# A minibinder interface with the terminase Nu1 subunit

The target is a phage DNA packaging protein from Bradyrhizobium, the Nu1 subunit of terminase.

Target sequence: MAETVPIDRPPAAGATVSQPRSRKAATVSASALALHLDCSRTYIGKLEAEGVFQRQGDGFSLDGSRVAYLRYLRRKRQQSPRAAADAEHAVAKAALLRLRIEEKQRGLVRRADVDELIDQIAGVTLTALSSLPARCAPRGDLAIRRSIERVVFEVRTEIANVCQQMADKCSEPPLSEQD

Starting binder: SPFSFFGPEVAEEILELLLEAISRFARRYPPGRQEVLVRRAADALEEIFGDFVDPDDLVEDLRERLRR

Computed backbone of the complex, before any changes:
């Protein structure tokens, strides 16, 4: 147990600890704690040895020990046969919550999904463009056919630039935790 | 836009093929992802086609195709 326990109003939880004034918090003897919790002093010692109660200096925090004792009683109740049934209910609830989280995550788009979309746009466009010289140029007119082929090449270049820009916008990793 | 060289009929033909392919692609996904993919596709098509398209009209067209 930290001897220089701070008050929780400090900046962030987990910040550098030690606010020196915490030692002035009211503490009580083991006998007084036993009276407060309606148990024997021997039982206080037993639970201290099990790690349920922690001393602050030479005594016990009255409020902290009460919270620890209530948590111990709840944990001990959870190990009963009825607590086993309650635990199965909690697992079912957690599974339902996971399903709801997964439903919300379906609205998020993964990098692979965007890459496939890019491939569809590029593939369909390039396929359609590749047919244009033969469709639009008169048979045997190589000058017109070459002109159409040059424009098709320019369009392919523009599409490649757009697809690259779209991929770059999605390059930052999403908050998907499955990596 | 290089599609100006070909005229509006060719641009519309290519756009039709794209909208159908995009809708088939997006249909494979859950509805929430469909909406995001549709918006991304419309933005990409605006970059490619320029003044030939309005991305809000493209989004509504893709939504209509997905409802079929």
């Amino acid at each position: 147990m930290a001897e220089t326990v701070p008050i929780d109003r400090p900046p962030a939880a987990g910040a550098t600890v030690s606010q020196p004034r915490s030692r002035k918090a009211a503490t009580v003897s083991a006998s007084a704690l036993a009276l407060h919790l309606d148990c024997s002093r021997t039982y206080i010692g037993k639970l201290e040895a099990e790690g349920v109660f922690q001393r602050q200096g030479d005594g016990f925090s009255l409020d902290g020990s009460r919270v620890a004792y209530l948590r111990y009683l709840r944990r001990k109740r959870q190990q009963s046969p009825r607590a086993a049934a309650d635990a199965e209910h909690a697992v079912a609830k957690a599974a339902l919550l996971r399903l709801r989280i997964e439903e919300k995550q379906r609205g998020l788009v993964r990098r692979a999904d965007v890459d496939e979309l890019i491939d569809q746009i590029a593939g369909v466009t390039l396929t359609a463009l590749s047919s244009l010289p033969a469709r639009c140029a008169p048979r045997g007119d190589l000058a017109i056919r070459r002109s159409i082929e040059r424009v098709v090449f320019e369009v392919r270049t523009e599409i490649a630039n757009v697809c690259q820009q779209m991929a770059d916008k999605c390059s930052e990793p999403p908050l998907s935790e499955q990596d | 836009s290089p599609f100006s060289f070909f005229g509006p009929e060719v641009a519309e033909e290519i756009l039709e093929l794209l909208l159908e392919a995009i809708s088939r692609f997006a249909r494979r996904y859950p509805p929430g992802r469909q909406e995001v993919l549709v918006r991304r596709a419309a933005d990409a098509l605006e970059e490619i086609f320029g003044d030939f398209v309005d991305p809000d009209d493209l989004v509504e067209d893709l939504r209509e195709r997905l409802r079929r």

The structures and the effect of every mutation are computed predictions, not measurements.

## The helices facing target V109 to R135

Trial 1 makes F25→V in the binder's first helix, where the phenylalanine lies against target E116, L117 and Q120. The mutation is predicted to weaken binding, and the starting design remains the running best. The variant cannot be placed reliably on the target, but valine probably covers less of this patch than the broad ring does.

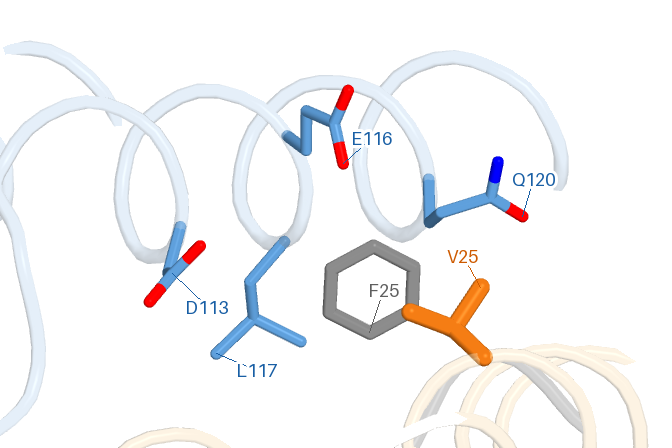
F25→V laid onto the earlier design's pose, with the old side chain gray, the new one orange, and target D113, E116, L117 and Q120 blue. Only one of the repeated predictions is pictured each time, with dashes for its possible hydrogen bonds; the discussion ignores those that don't recur across predictions.

Trial 2 pairs R40→K with A41→V in the binder's second helix. R40 grazes target V114, L117, M166 and C170, while A41 rests on L117. Predicted affinity is far lower, and the binding geometry is uncertain. A branched valine may crowd a space suited to alanine, though the lysine could also contribute.

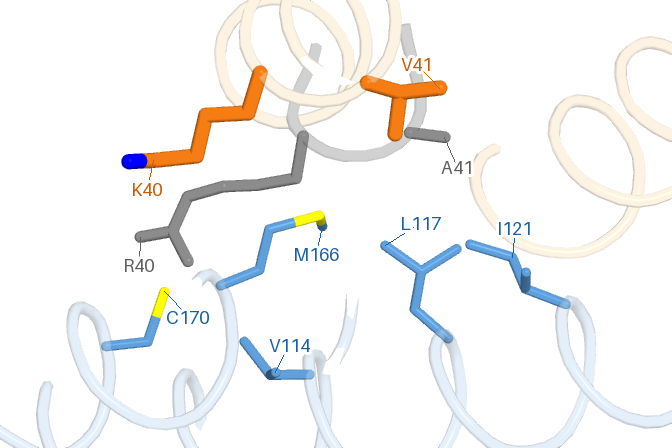
R40→K and A41→V beside target V114, L117, I121, M166 and C170.

Trial 3 combines V10→M, at a contact with target L132, and Y29→D, at a loop tyrosine that hydrogen-bonds to target D113 and E116. The pair scores far below the running best and yields no dependable structure. Aspartate would bring negative charge toward two acidic residues, a plausible cost that cannot be separated from the effect of the longer methionine.

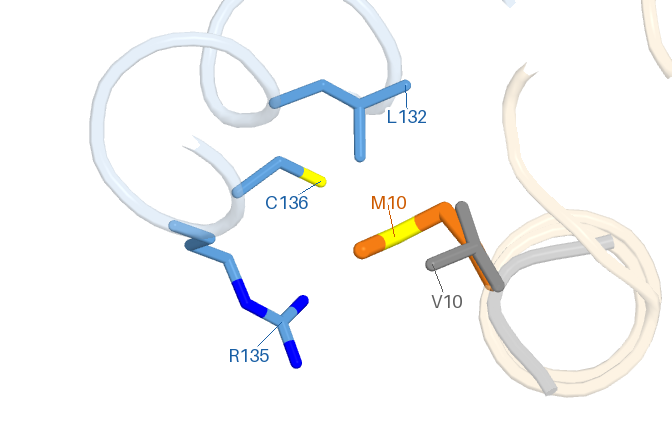
V10→M near target L132, R135 and C136.

Trial 4 makes L37→A, at a second-helix leucine that meets target V109. The predicted loss is large. Although the new contacts are unresolved, this mutation stands alone, which suggests that the interface depends on leucine's nonpolar reach here.

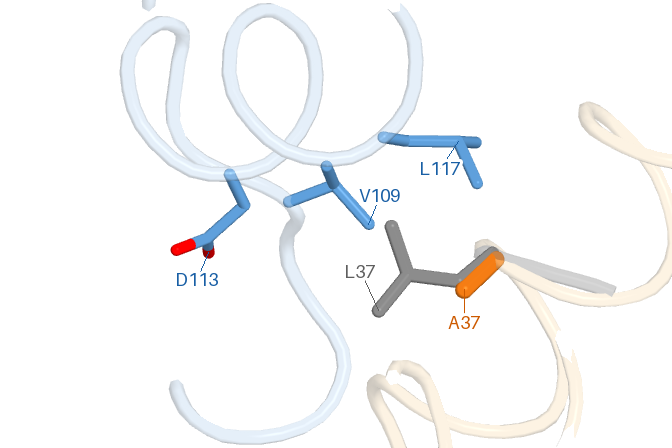
L37→A overlaid on the earlier design's pose, with target V109, D113 and L117.

Trial 5 changes the first helix with E13→Q and L17→V. E13 forms a salt bridge with target R135, and L17 only brushes target V124 and A128. Together the mutations are expected to hurt, and no clear binding mode emerges. Glutamine lacks the charge that complements arginine, which may explain the result, though valine's poorer fit to a helix could also matter.

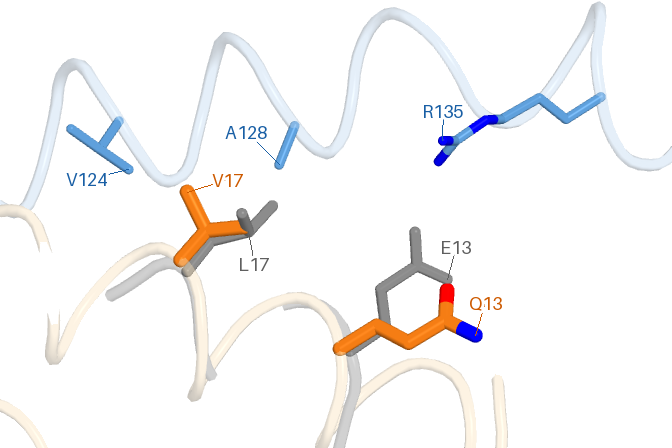
E13→Q and L17→V with target V124, A128 and R135.

Trial 6 makes F25→I, again replacing the ring that covers target E116, L117 and Q120. It scores far below the running best, still the starting design, and its placement is uncertain. Both branched aliphatic replacements fall short, suggesting that a flat aromatic shape matters beyond simple hydrophobicity. The contacts do not explain why isoleucine fares worse than valine.

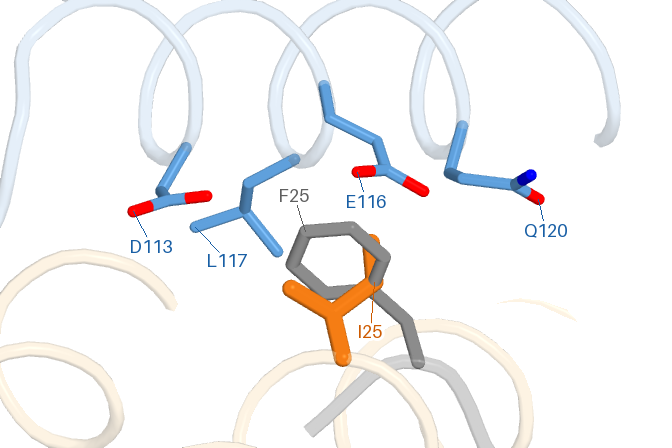
F25→I beside target D113, E116, L117 and Q120.

## The nonpolar face around target I159 and the flank at V114

Trial 7 introduces F5→H in the binder's N-terminal loop and I48→L in its second helix. F5 touches target V151, and I48 sits against target I159 and V162. The pair is predicted to strengthen binding, and both mutations enter the running best.

Binder L48 keeps the same partners, while H5 reaches target V155 as well as V151. Nearby, binder F3 moves from target V155 to T125, and binder F6 adds target L129 and V155. A better-seated loop may account for the gain, but neither mutation can take the credit alone.

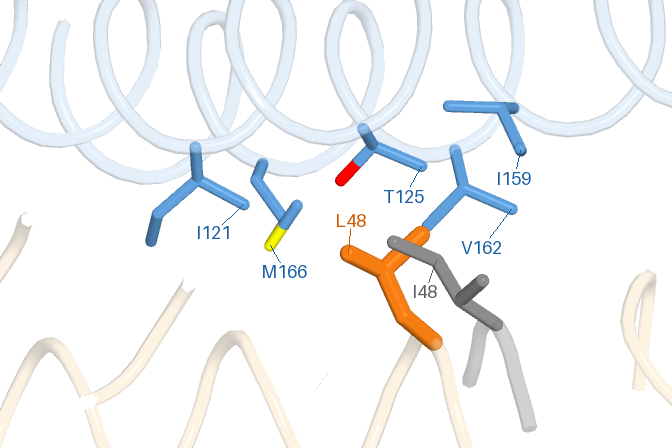
I48→L among target I121, T125, I159, V162 and M166.

Trial 8 tests Y29→H with R40→F. Y29 leans on target D113 and hydrogen-bonds to it, while R40 skims target R106, V114, L117 and C170. Predicted affinity is about the same, and neither mutation is kept. F40 settles against target V114, L117, I118 and C170, but H29 hardly reaches D113, and binder F25 loses target Q120. Added packing at one site may offset losses at the others.

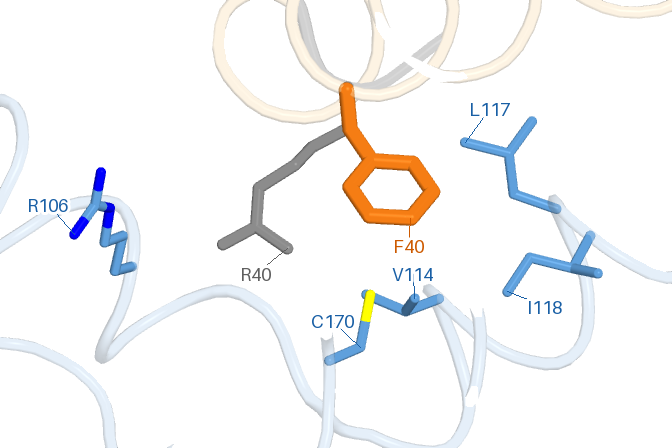
R40→F with target R106, V114, L117, I118 and C170.

Trial 9 makes L48→Y, where leucine contacts target I159 and V162. The mutation is predicted to weaken binding greatly, leaving no trustworthy model of the complex. Tyrosine's rigid ring and polar hydroxyl are probably hard to accommodate in a site that accepts leucine and isoleucine.

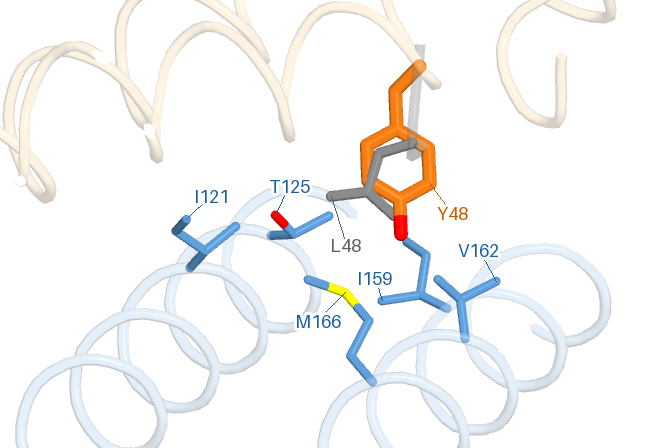
L48→Y among target I121, T125, I159, V162 and M166.

## The middle of the interface, around target T125

Trial 10 places L18→N in the first helix, at a leucine touching target I121 and V124. Predicted affinity is higher, and this variant becomes the running best. N18 retains both contacts and adds a hydrogen bond to target T125. The amide likely supplies a partner for a polar group in otherwise nonpolar surroundings, something leucine cannot do.

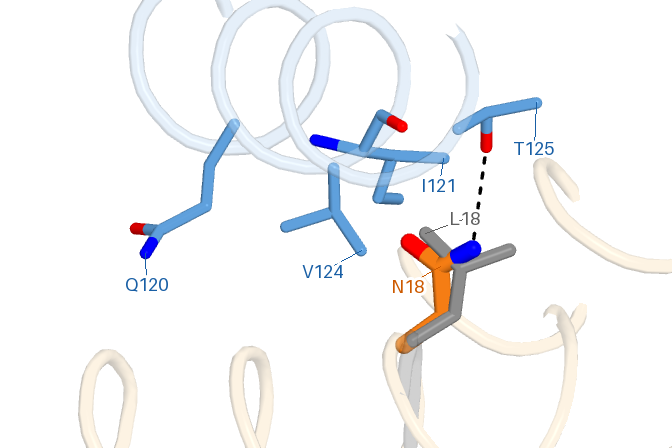
L18→N beside target Q120, I121, V124 and T125.

Trial 11 makes L48→S at the binder's contact with target I159 and V162. It scores below the running best. Serine keeps only a faint contact with V162, so it is probably too short and polar to fill this hydrophobic site.

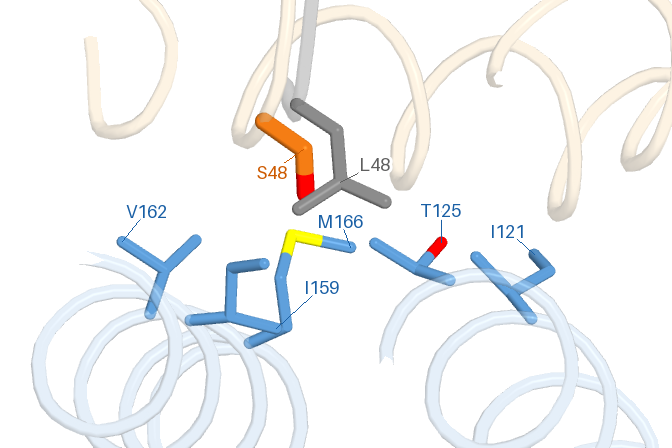
L48→S with target I121, T125, I159, V162 and M166.

Trial 12 combines F6→Y and N18→I. F6 nestles among target L129, L132, V151 and V155, while N18 touches target I121 and V124 and hydrogen-bonds to T125. The result is a large predicted loss, with no reliable docking arrangement. Isoleucine cannot make a side-chain hydrogen bond, and tyrosine would push a hydroxyl into a nonpolar cluster. Either or both could be responsible.

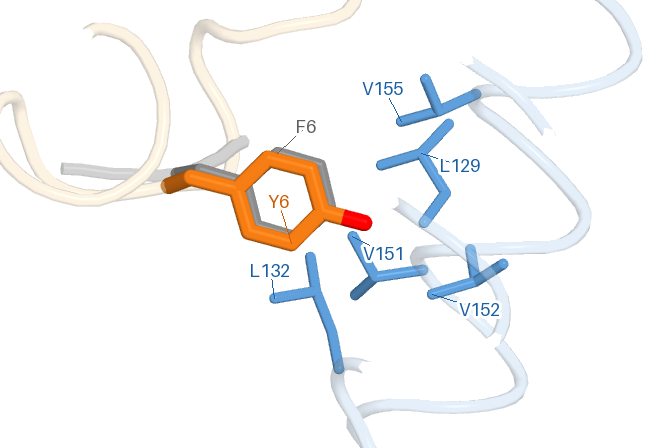
F6→Y among target L129, L132, V151, V152 and V155.

Trial 13 joins F25→V to L48→Q, changing the ring over target E116, L117 and Q120 and the leucine against target I159 and V162. Predicted affinity is much lower. V25 retains E116 and Q120 but loses L117, and Q48 makes only glancing contact with target I121, T125, I159 and V162. Thinner hydrophobic packing at two separate sites is the likely cause.

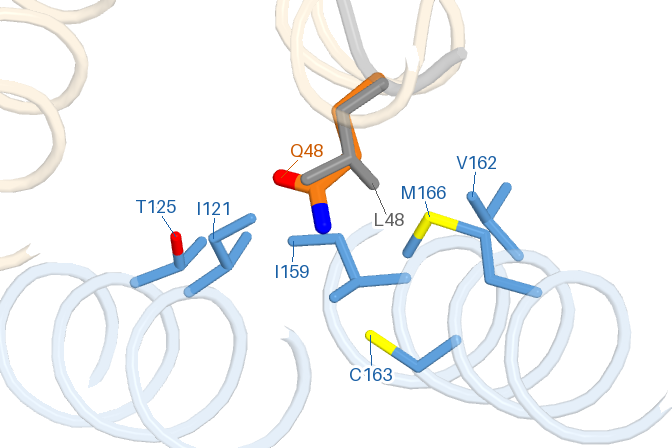
L48→Q near target I121, T125, I159, V162, C163 and M166.

## The second helix and the binder's loops

Trial 14 makes R39→K at a second-helix position with no consistent target contact. Predicted binding is essentially unchanged, and the running best keeps arginine. Lysine also finds no lasting partner, as might be expected of a like-charge swap outside the interface. Binder V10 loses its contact with target L132, at no evident cost.

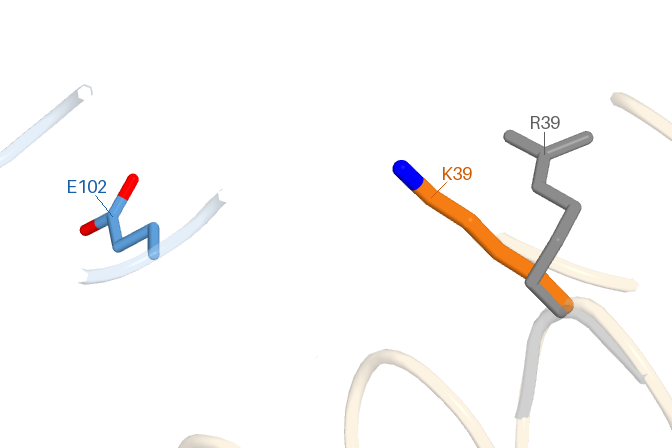
R39→K with target E102.

Trial 15 pairs F6→T with R40→I. F6 occupies the cluster of target L129, L132, V151 and V155, and R40 lightly touches target R106, V114, L117 and C170. The combination is expected to hurt. I40 gains packing against V114 and L117, but T6 keeps only a trace of contact with V151.

Elsewhere, binder H5 loses target V151, binder E47 loses a salt bridge to target K169, and binder R33 comes near the like-charged target R110. Removing the ring probably outweighs whatever isoleucine adds, although the mutations are not tested separately.

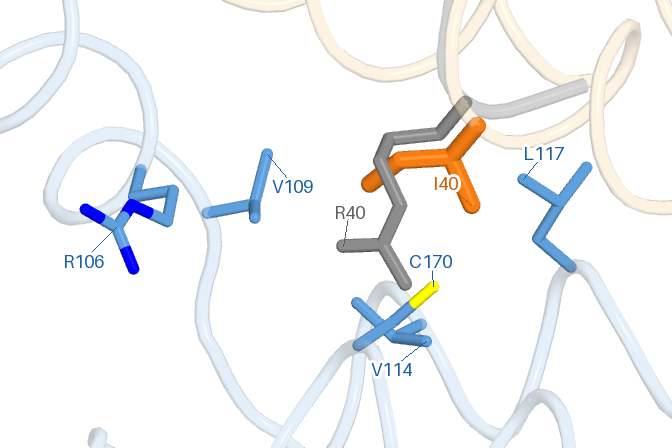
R40→I beside target R106, V109, V114, L117 and C170.

Trial 16 makes L37→K and A41→E, at residues that meet target V109 and L117, respectively. The variant scores far below the running best and has no well-defined position on the target. Both mutations put charge against hydrocarbon side chains, where the cost of shedding water is unlikely to be repaid.

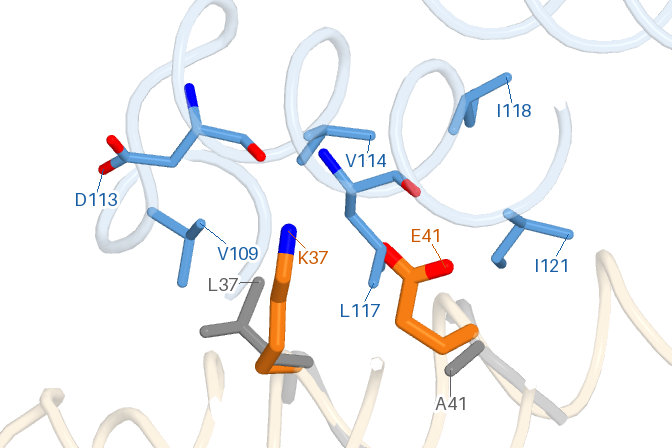
L37→K and A41→E laid onto the earlier design's pose, with target V109, D113, V114, L117, I118 and I121.

Trial 17 tests Y29→F and R33→Q. Y29 both touches and hydrogen-bonds to target D113, and R33 lies along target V109. Predicted affinity holds about level, so neither mutation is carried forward. F29 stays against D113 without the hydrogen bond. Q33 contacts target L108 and V109, hydrogen-bonds to the L108 backbone, and forms a backbone-to-backbone hydrogen bond with target R106. These additions may compensate for the missing hydroxyl, or the hydroxyl may simply matter little.

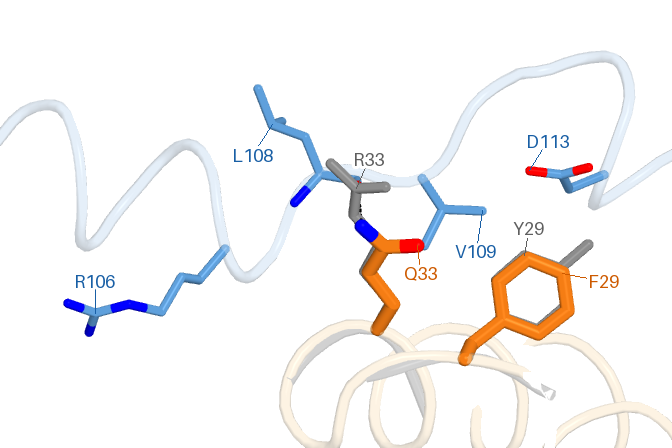
Y29→F and R33→Q with target R106, L108, V109 and D113.

Trial 18 combines F3→M, at a loop residue touching target T125, with E35→A, at a second-helix position with no stable target partner. The pair brings a predicted gain and joins the running best. M3 lies against target L129, while A35 remains uninvolved. Binder P2 gains target V162, and binder A21 gains a backbone hydrogen bond to target Q120, though binder N18 loses target I121. Flexible methionine may let the loop settle better, and alanine may favor the helix, but their shares are unknown.

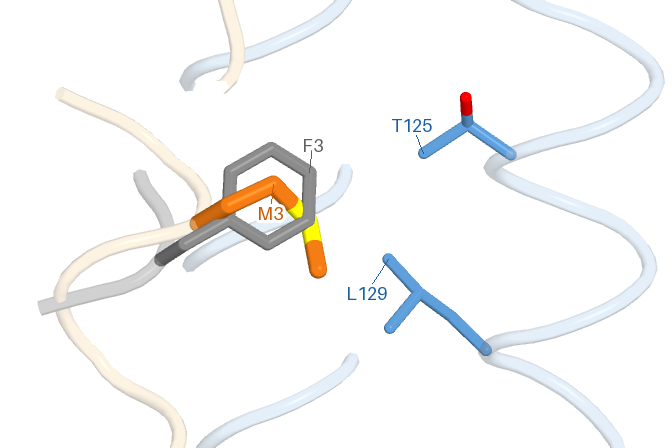
F3→M beside target T125 and L129.

## The whole interface

The design from trial 18 is the best overall, with predicted affinity far above that of the start. It carries F3→M, F5→H, L18→N, E35→A and I48→L.

Final binder: SPMSHFGPEVAEEILELNLEAISRFARRYPPGRQAVLVRRAADALEELFGDFVDPDDLVEDLRERLRR

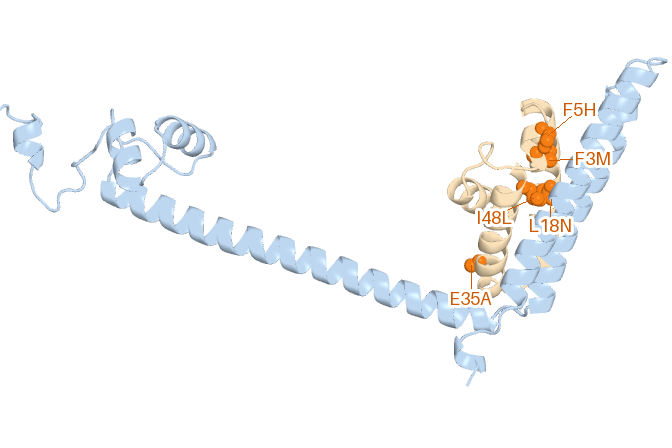
The final complex, with the target pale blue, the binder pale orange, and side chains that differ from the start as orange spheres.

The predictions favor closely fitted nonpolar side chains along the target's helices, with polar groups where they have a partner. Single mutations give the clearest evidence. Binder position 25 favors an aromatic ring across target E116, L117 and Q120, and position 37 favors leucine's reach toward target V109 and L117. Position 48 suits a medium aliphatic side chain against target I159 and V162. At position 18, asparagine is preferred to leucine, probably for its hydrogen bond to target T125.

Paired mutations give less certain support for binder F6 in the cluster around target L129, L132 and V155, for a small A41 against target L117, and for an acidic E13 opposite target R135. Binder M3 and H5 extend the loop's modelled contacts, with H5 hydrogen-bonding to target E158 in the final complex. Binder positions 33, 39 and 40 appear more tolerant, and position 29 accepts other rings in the combinations tried.

The predictions argue against valine or isoleucine at binder position 25, alanine at 37, and either a bulky tyrosine or a small polar residue at 48. More tentatively, they favor leaving the phenylalanine at 6 intact, keeping acid at 29 away from target D113 and E116, and avoiding charge at 37 and both charge and extra bulk at 41.